The target was a polymerase beta nucleotidyltransferase domain-containing protein from Candidatus Nitrosacidococcus, or possibly one domain of it. The site combined a helical face bearing acidic and hydrophobic side chains, a neighbouring helix end and strand, and the N-terminus.

Target sequence: MLDIQHLQIKFSDGINYLKQNIPDLWSVYVFGSQATGDVWKESDIDLAVLASQPLEELYRYKLQEELIEIFKQEVDLVDLKTVSTVFCMEIINKGQRLFVADSELLDVEFFEDRVFVDYARLNEERAGILTDIYQRGNIY

Starting 63-residue minibinder: MDKSEAKRRLRALKERGAPPEEIRDLIEAIEEAIRQADPETARVLAVVRLQAYFYLEARLEAQ

Folding the sequences together gives this model.
């Protein structure tokens, strides 16, 4: 059970690398086993980035290879603008946001809000749950 | 409580891995704020309530 400060320290070299090499980087997340603390069973590092523009695939791969060199272990680097709403939801909901550019907080929050709302709309069971939540303790 | 405060509280709970009961307490606080709010404020608070609910659900699934 690692708090966010511990995770921020642990991944600081990678975060700094990403800040220096992604123009208009908005935010960085850790997800997967590193975020949940189950690291002895899965050694991979799972990082996600959100920037003003989607990353070109070859460039994302280059960044991933450099992160592997930085951490000396396997790294998966995900671009939130290029993956499904379901995957974005898993990363944002179950992961930890380790870095956000101060000037971009509103853009990041808008993106995250949109992912949650879109996820709920895609999921028929979740849509029914939203209706029940609004009926319970709402303006009703 | 406004949207910004609700999001700040949810983020703080996530950052320290708070127990599910604290997430439930935040949801209840947001629900009370929704009942006291004008319709526009209630709508934006409902988005934060949605996020808190999904986070609570994820935490309970991990048990």
């Amino acid at each position: 059970m690692l708090d966010i400060q511990h995770l921020q320290i642990k991944f600081s070299d990678g975060i700094n690398y990403l800040k220096q090499n992604i123009p208009d980087l908005w935010s960085v997340y850790v997800f997967g086993s590193q975020a949940t603390g189950d690291v002895w069973k899965e050694s991979d590092i799972d990082l996600a980035v959100l920037a003003s523009q989607p990353l070109e695939e070859l460039y994302r791969y280059k960044l991933q290879e450099e992160l592997i060199e930085i951490f000396k272990q396997e790294v998966d680097l995900v671009d939130l603008k290029t993956v499904s709403t379901v995957f974005c939801m898993e990363i944002i909901n179950k992961g930890q946001r380790l870095f956000v550019a101060d000037s971009e907080l509103l853009d990041v929050e808008f993106f995250e809000d949109r992912v949650f709302v879109d996820y709920a709309r895609l999921n028929e069971e979740r849509a029914g749950i939203l209706t029940d939540i609004y009926q319970r303790g709402n303006i009703y | 409580m406004d949207k910004s405060e609700a999001k700040r509280r949810l983020r703080a709970l996530k950052e320290r891995g708070a127990p599910p009961e604290e997430i439930r307490d935040l949801i209840e606080a947001i629900e009370e704020a929704i009942r006291q709010a004008d319709p526009e404020t209630a709508r934006v608070l409902a988005v934060v309530r949605l996020q808190a609910y999904f986070y609570l659900e994820a935490r309970l699934e991990a048990q």

All structures and binding effects here were computed, not measured. Each mutant was made from, and compared with, the best binder so far, which I'll call the template.

Lys3Ala with Ala58Arg was expected to weaken the complex greatly. In the template, Lys3 on helix 1 formed a salt bridge with target Asp113, and Ala58 on helix 3 rested against target Lys94. The mutant could not be placed reliably, perhaps because arginine is a bulky, like-charged neighbour for lysine.

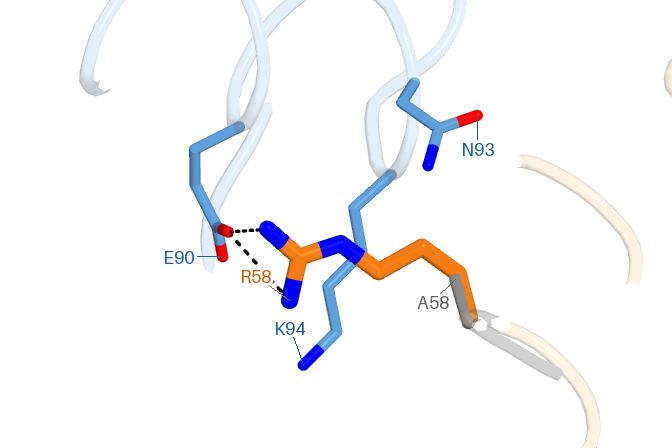
Ala58Arg near target Asn93 and Lys94, with the old side chain gray, the new one orange and target residues blue. Each close-up shows one of several predicted models, with close polar atoms joined by dashes; a bond that most other predictions lack is treated as absent in the text.

With Arg11His and Glu31His, predicted binding fell sharply. Binder Arg11 had lain against target Arg97, a like charge, while pairing with target Glu112; Glu31 on helix 2 had no regular partner. No dependable complex emerged to show which mutation mattered.

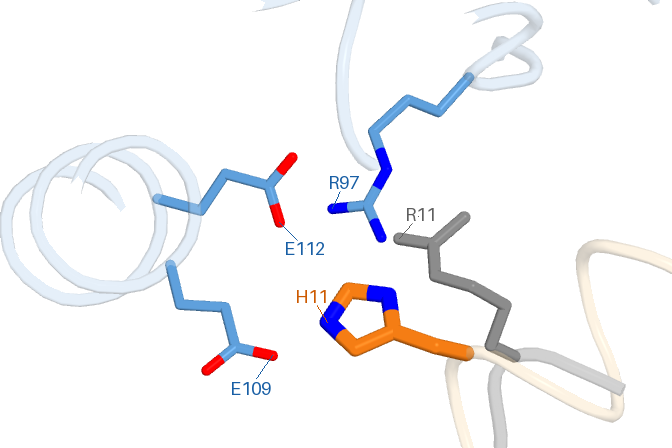
Arg11His beside target Arg97, Glu109 and Glu112.

Lys14Leu plus Arg49Trp was likely very detrimental to binding. Binder Arg49 had no stable contact, but Lys14 had hydrogen-bonded to the backbone of target Ile92, Asn93 and Gly95. A leucine side chain cannot do that, which may explain why the docking became uncertain.

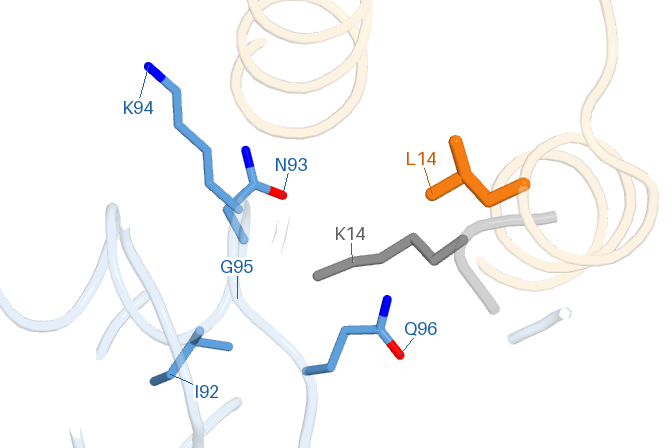
Lys14Leu beside the target stretch from Ile92 to Gln96.

Arg11Asp with Glu15Ser was expected to strengthen the complex, and became the template. Binder position 11 traded its salt bridge to target Glu112 for one to Arg97, plausibly relieving repulsion, although it now sat near the target's acidic Glu109. Binder Ser15 kept glutamate's packing and backbone hydrogen bond with target Ile4. Neither mutation was tested alone.

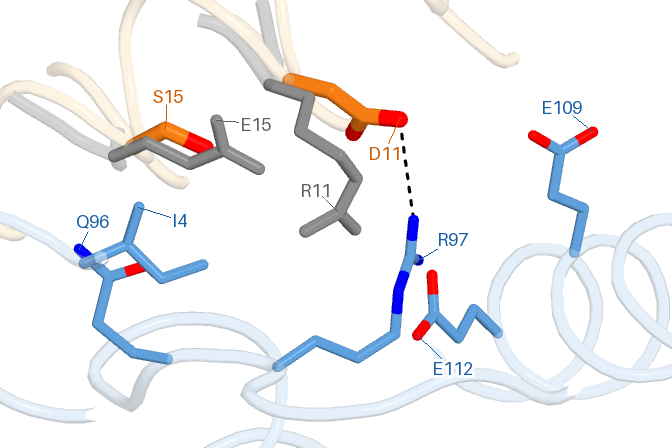
Arg11Asp and Glu15Ser with target Ile4, Arg97, Glu109 and Glu112.

The next mutant carried Lys14Glu and Ala58Gln; modelled binding was greatly diminished, with no convincing placement. Glutamate at binder position 14 cannot donate lysine's hydrogen bonds to the target backbone, though the larger residue beside target Lys94 may also have hurt.

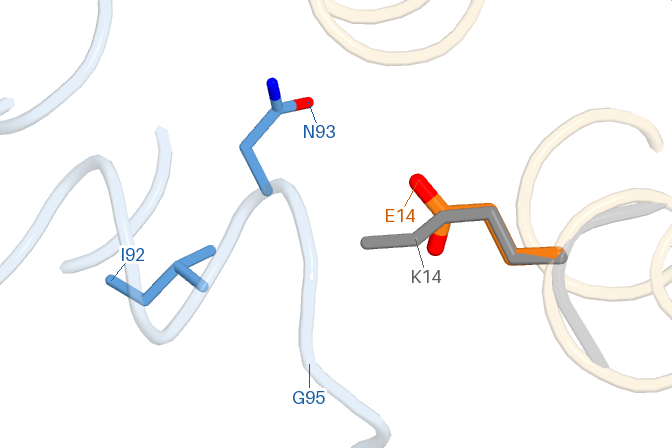
Lys14Glu overlaid on the template's pose, near target Ile92, Asn93 and Gly95.

Ser15Ala, Gln51Phe and Phe54Trp together were predicted to be highly detrimental. Binder Gln51 had hydrogen-bonded to target Asp113, while Phe54 nestled among target Met89, Phe116, Tyr119 and Ala120. Losing that bond and crowding in larger rings could explain why no reliable complex was found.

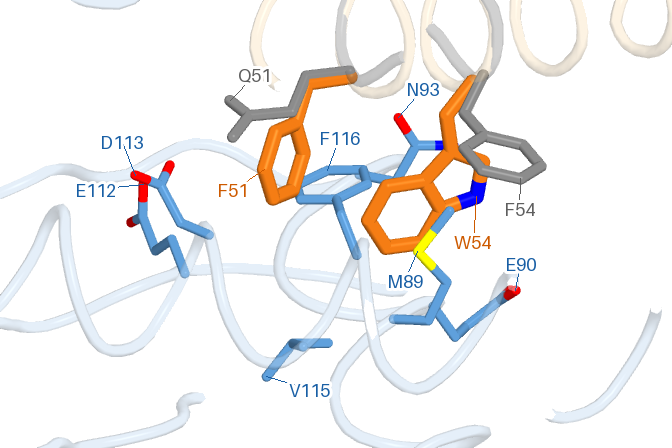
Gln51Phe and Phe54Trp overlaid on the template's pose, with target Met89, Asn93, Asp113 and Phe116.

Lys14Leu, Leu50Glu and Gln51Arg were expected to weaken the complex severely. The binder's position became uncertain. Besides removing Lys14 and Gln51, this put a charge where Leu50 had covered target Phe116, Val117 and Ala120, probably a poor match for that greasy patch.

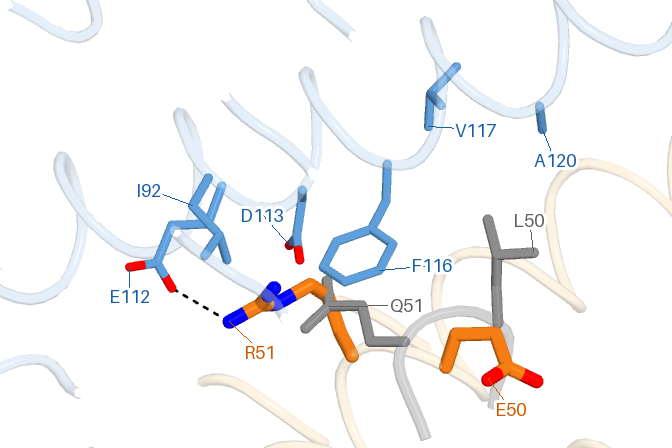
Leu50Glu and Gln51Arg with target Asp113, Phe116, Val117 and Ala120.

With Lys3Val, Lys7His and Asp11Arg, predicted binding was greatly enhanced, and all three were carried forward. Both binder lysines had formed salt bridges with target Asp113. Now Val3 made no lasting contact, while His7 hydrogen-bonded to that aspartate and still leaned on target Glu109. Arg11 regained target Glu112. Thinning the positive charge on helix 1 may have suited the returning arginine, but the contributions could not be separated.

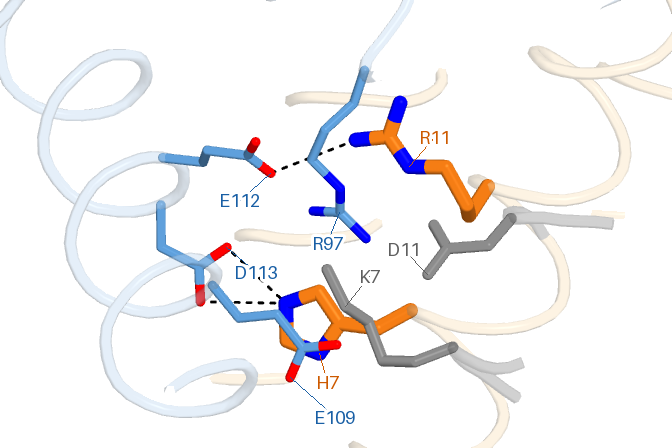
Lys7His and Asp11Arg with target Arg97, Glu109, Glu112 and Asp113.

Relative to this template, His7Asn, Lys14Ser and Glu57Trp were likely very harmful to binding. No trustworthy arrangement emerged. Binder Glu57 had no consistent partner here, so I would suspect the shorter side chains at 7 and 14, which might not reach their hydrogen-bond partners.

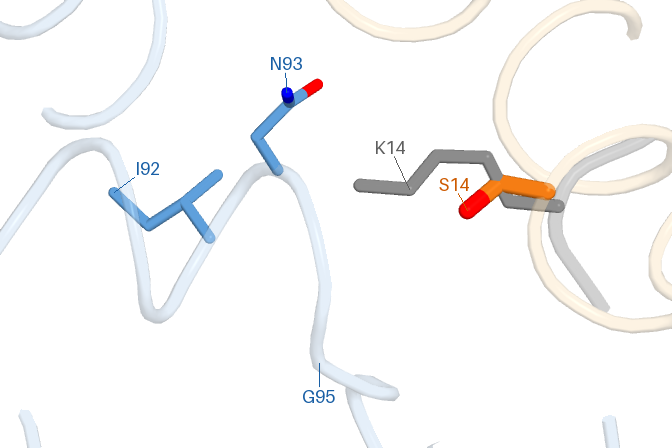
Lys14Ser overlaid on the template's pose, near target Ile92, Asn93 and Gly95.

Arg11Tyr with Arg43Trp was expected to strengthen the complex, and this pair joined the template. Binder Tyr11 gave up the salt bridge to target Glu112 but lay against target Ile4 and Arg97, hydrogen-bonding to the latter's backbone without charge repulsion. Trp43 reached target Val117, whereas Arg43 had lacked a steady partner. The binder also shifted, and both added surfaces may have helped.

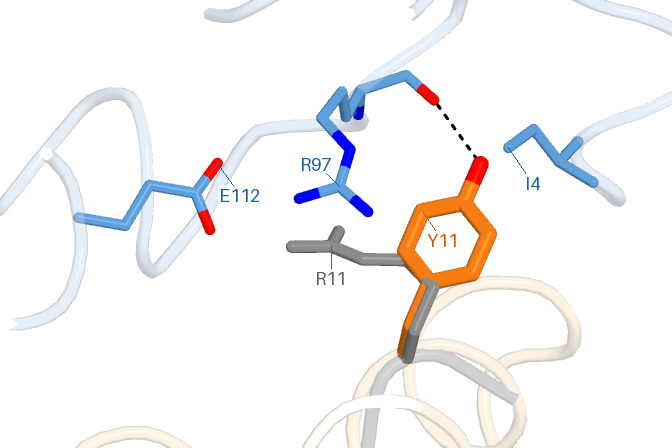
Arg11Tyr with target Ile4, Arg97 and Glu112.

Next came Leu50Tyr with Ala58Leu; computed binding dropped steeply. Binder Tyr50 kept target Phe116 and added Ile129 and Ile133, while Leu58 touched target Asn93 as well as Lys94. However, the backbones of binder Phe54 and Tyr55 lost their hydrogen bonds to target Asn93, and binder Arg49 approached target Arg136. The extra bulk may have cost more in polar fit than it gained in packing.

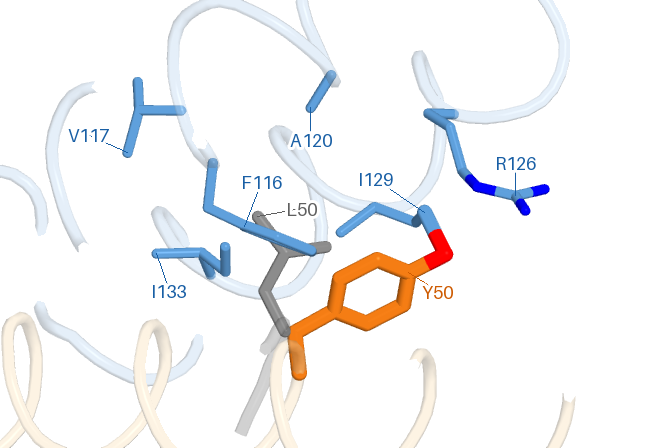
Leu50Tyr with target Phe116, Ile129 and Ile133.

Arg35Leu, Leu50Met and Ala58Leu were likely neutral for binding, so the template stayed. Binder position 35 remained unengaged, Met50 kept target Phe116 and added Ala120, and Leu58 met target Lys94 as alanine had. Since Leu58 was tolerated here, Tyr50 looked the likelier problem in the previous mutant.

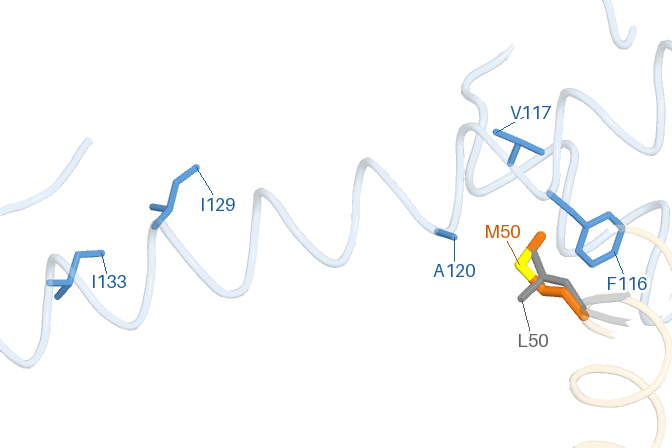
Leu50Met with target Phe116, Val117 and Ala120.

Lys14Leu, Pro39Leu and Val47Thr were expected to weaken the complex drastically, leaving its geometry unresolved. Binder Pro39 had no regular contact, but Lys14's bond to target Ile92 was no longer possible, and threonine brought a hydroxyl where Val47 had touched target Asp113 and Val117. Either change could have hurt.

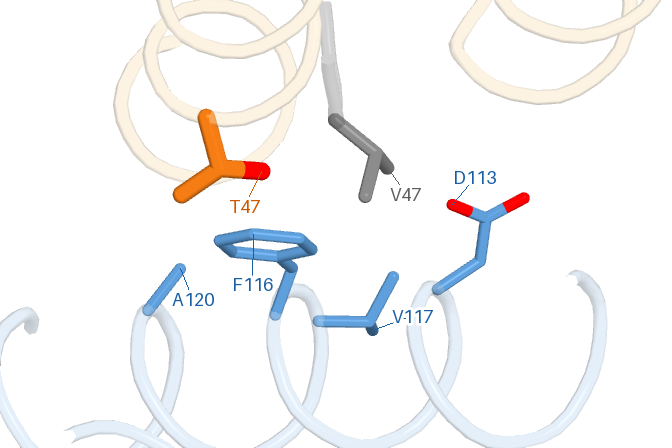
Val47Thr with target Asp113, Phe116 and Val117.

With Lys14Leu and Gly17Asp, predicted binding was much diminished, and the docking was unreliable. Binder Gly17 had only grazed target Met1. Losing the lysine's hydrogen bond was again a plausible cause, although replacing a loop glycine can also strain the backbone.

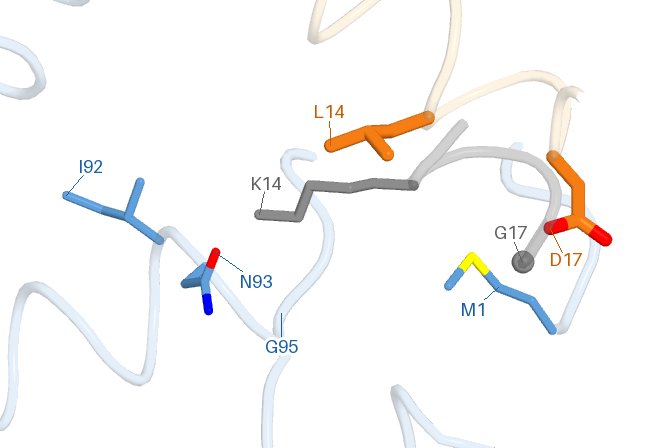
Lys14Leu and Gly17Asp with target Met1, Ile92, Asn93 and Gly95.

Tyr11Arg, Val44Arg and Ala46Phe were likely detrimental to binding. The binder shifted, and Arg11 recovered target Glu112 but again faced the target's positive Arg97, without tyrosine's backbone bond or contact with target Ile4. Binder Val44 had only brushed target Asp113, and neither Arg44 nor Phe46 engaged steadily, which suggested that Tyr11 mattered.

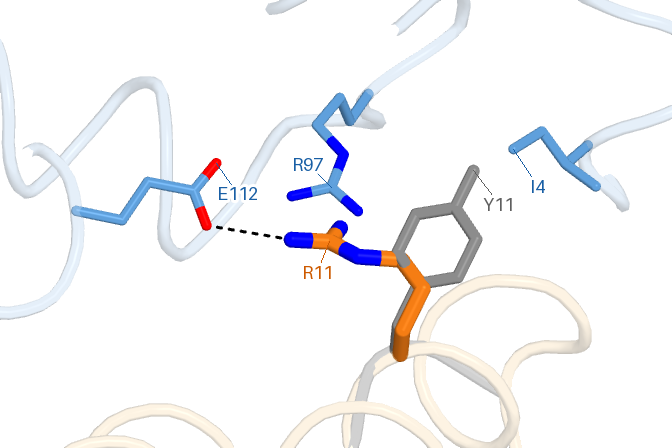
Tyr11Arg with target Ile4, Arg97 and Glu112.

Glu31Lys, Pro39Phe and Glu57Asn were expected to weaken the complex greatly, and gave no credible placement. Of these binder residues, only Glu57 had a steady partner in this template, target Arg126. Losing that salt bridge may have contributed, as might the binder's shift toward positive charge.

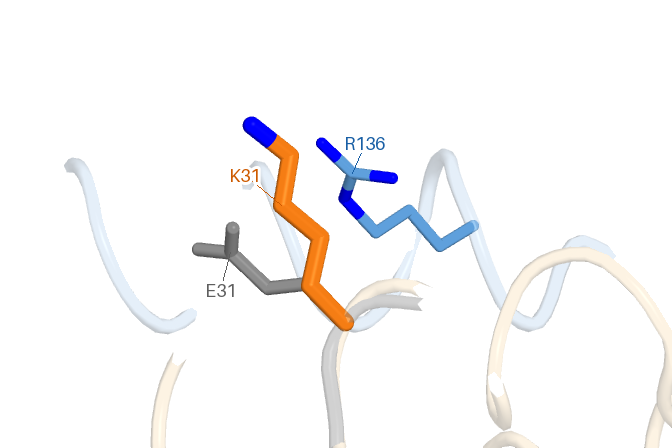
Glu31Lys overlaid on the template's pose, with target Arg136.

The best design was therefore the template carrying Lys3Val, Lys7His, Arg11Tyr, Glu15Ser and Arg43Trp. It was predicted to bind far better than the start, with a confidently modelled interface.

Final sequence: MDVSEAHRRLYALKSRGAPPEEIRDLIEAIEEAIRQADPETAWVLAVVRLQAYFYLEARLEAQ

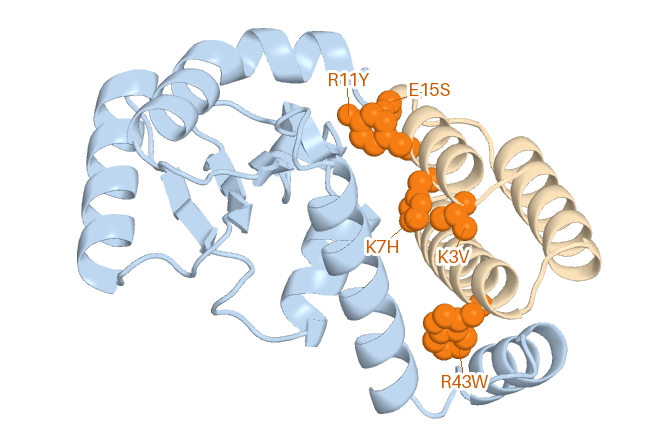
The whole final complex, with the target pale blue, the binder pale orange and side chains that differ from the start as orange spheres.

On binder helix 1, the predictions favored histidine at 7 for target Asp113, tyrosine at 11 against target Ile4 and Arg97, and serine at 15, whose backbone paired with target Ile4. They also favored lysine at 14, donating to the target backbone around Ile92: every mutant replacing it fared far worse, though it was never changed alone.

On helix 3, they favored hydrophobic Trp43, Val47, Leu50 (or methionine) and Phe54 over target Phe116, Val117 and Tyr119. Polar contacts framed that patch, from binder Gln51 to target Asp113, binder Glu57 to target Arg126, and the binder backbone at 54 and 55 to target Asn93. Because mutations always came in groups, the warnings are inferences, but the predictions argued against charge or tyrosine at 50, bulkier residues at 51 and 54, and extra packing bought at the cost of backbone hydrogen bonds.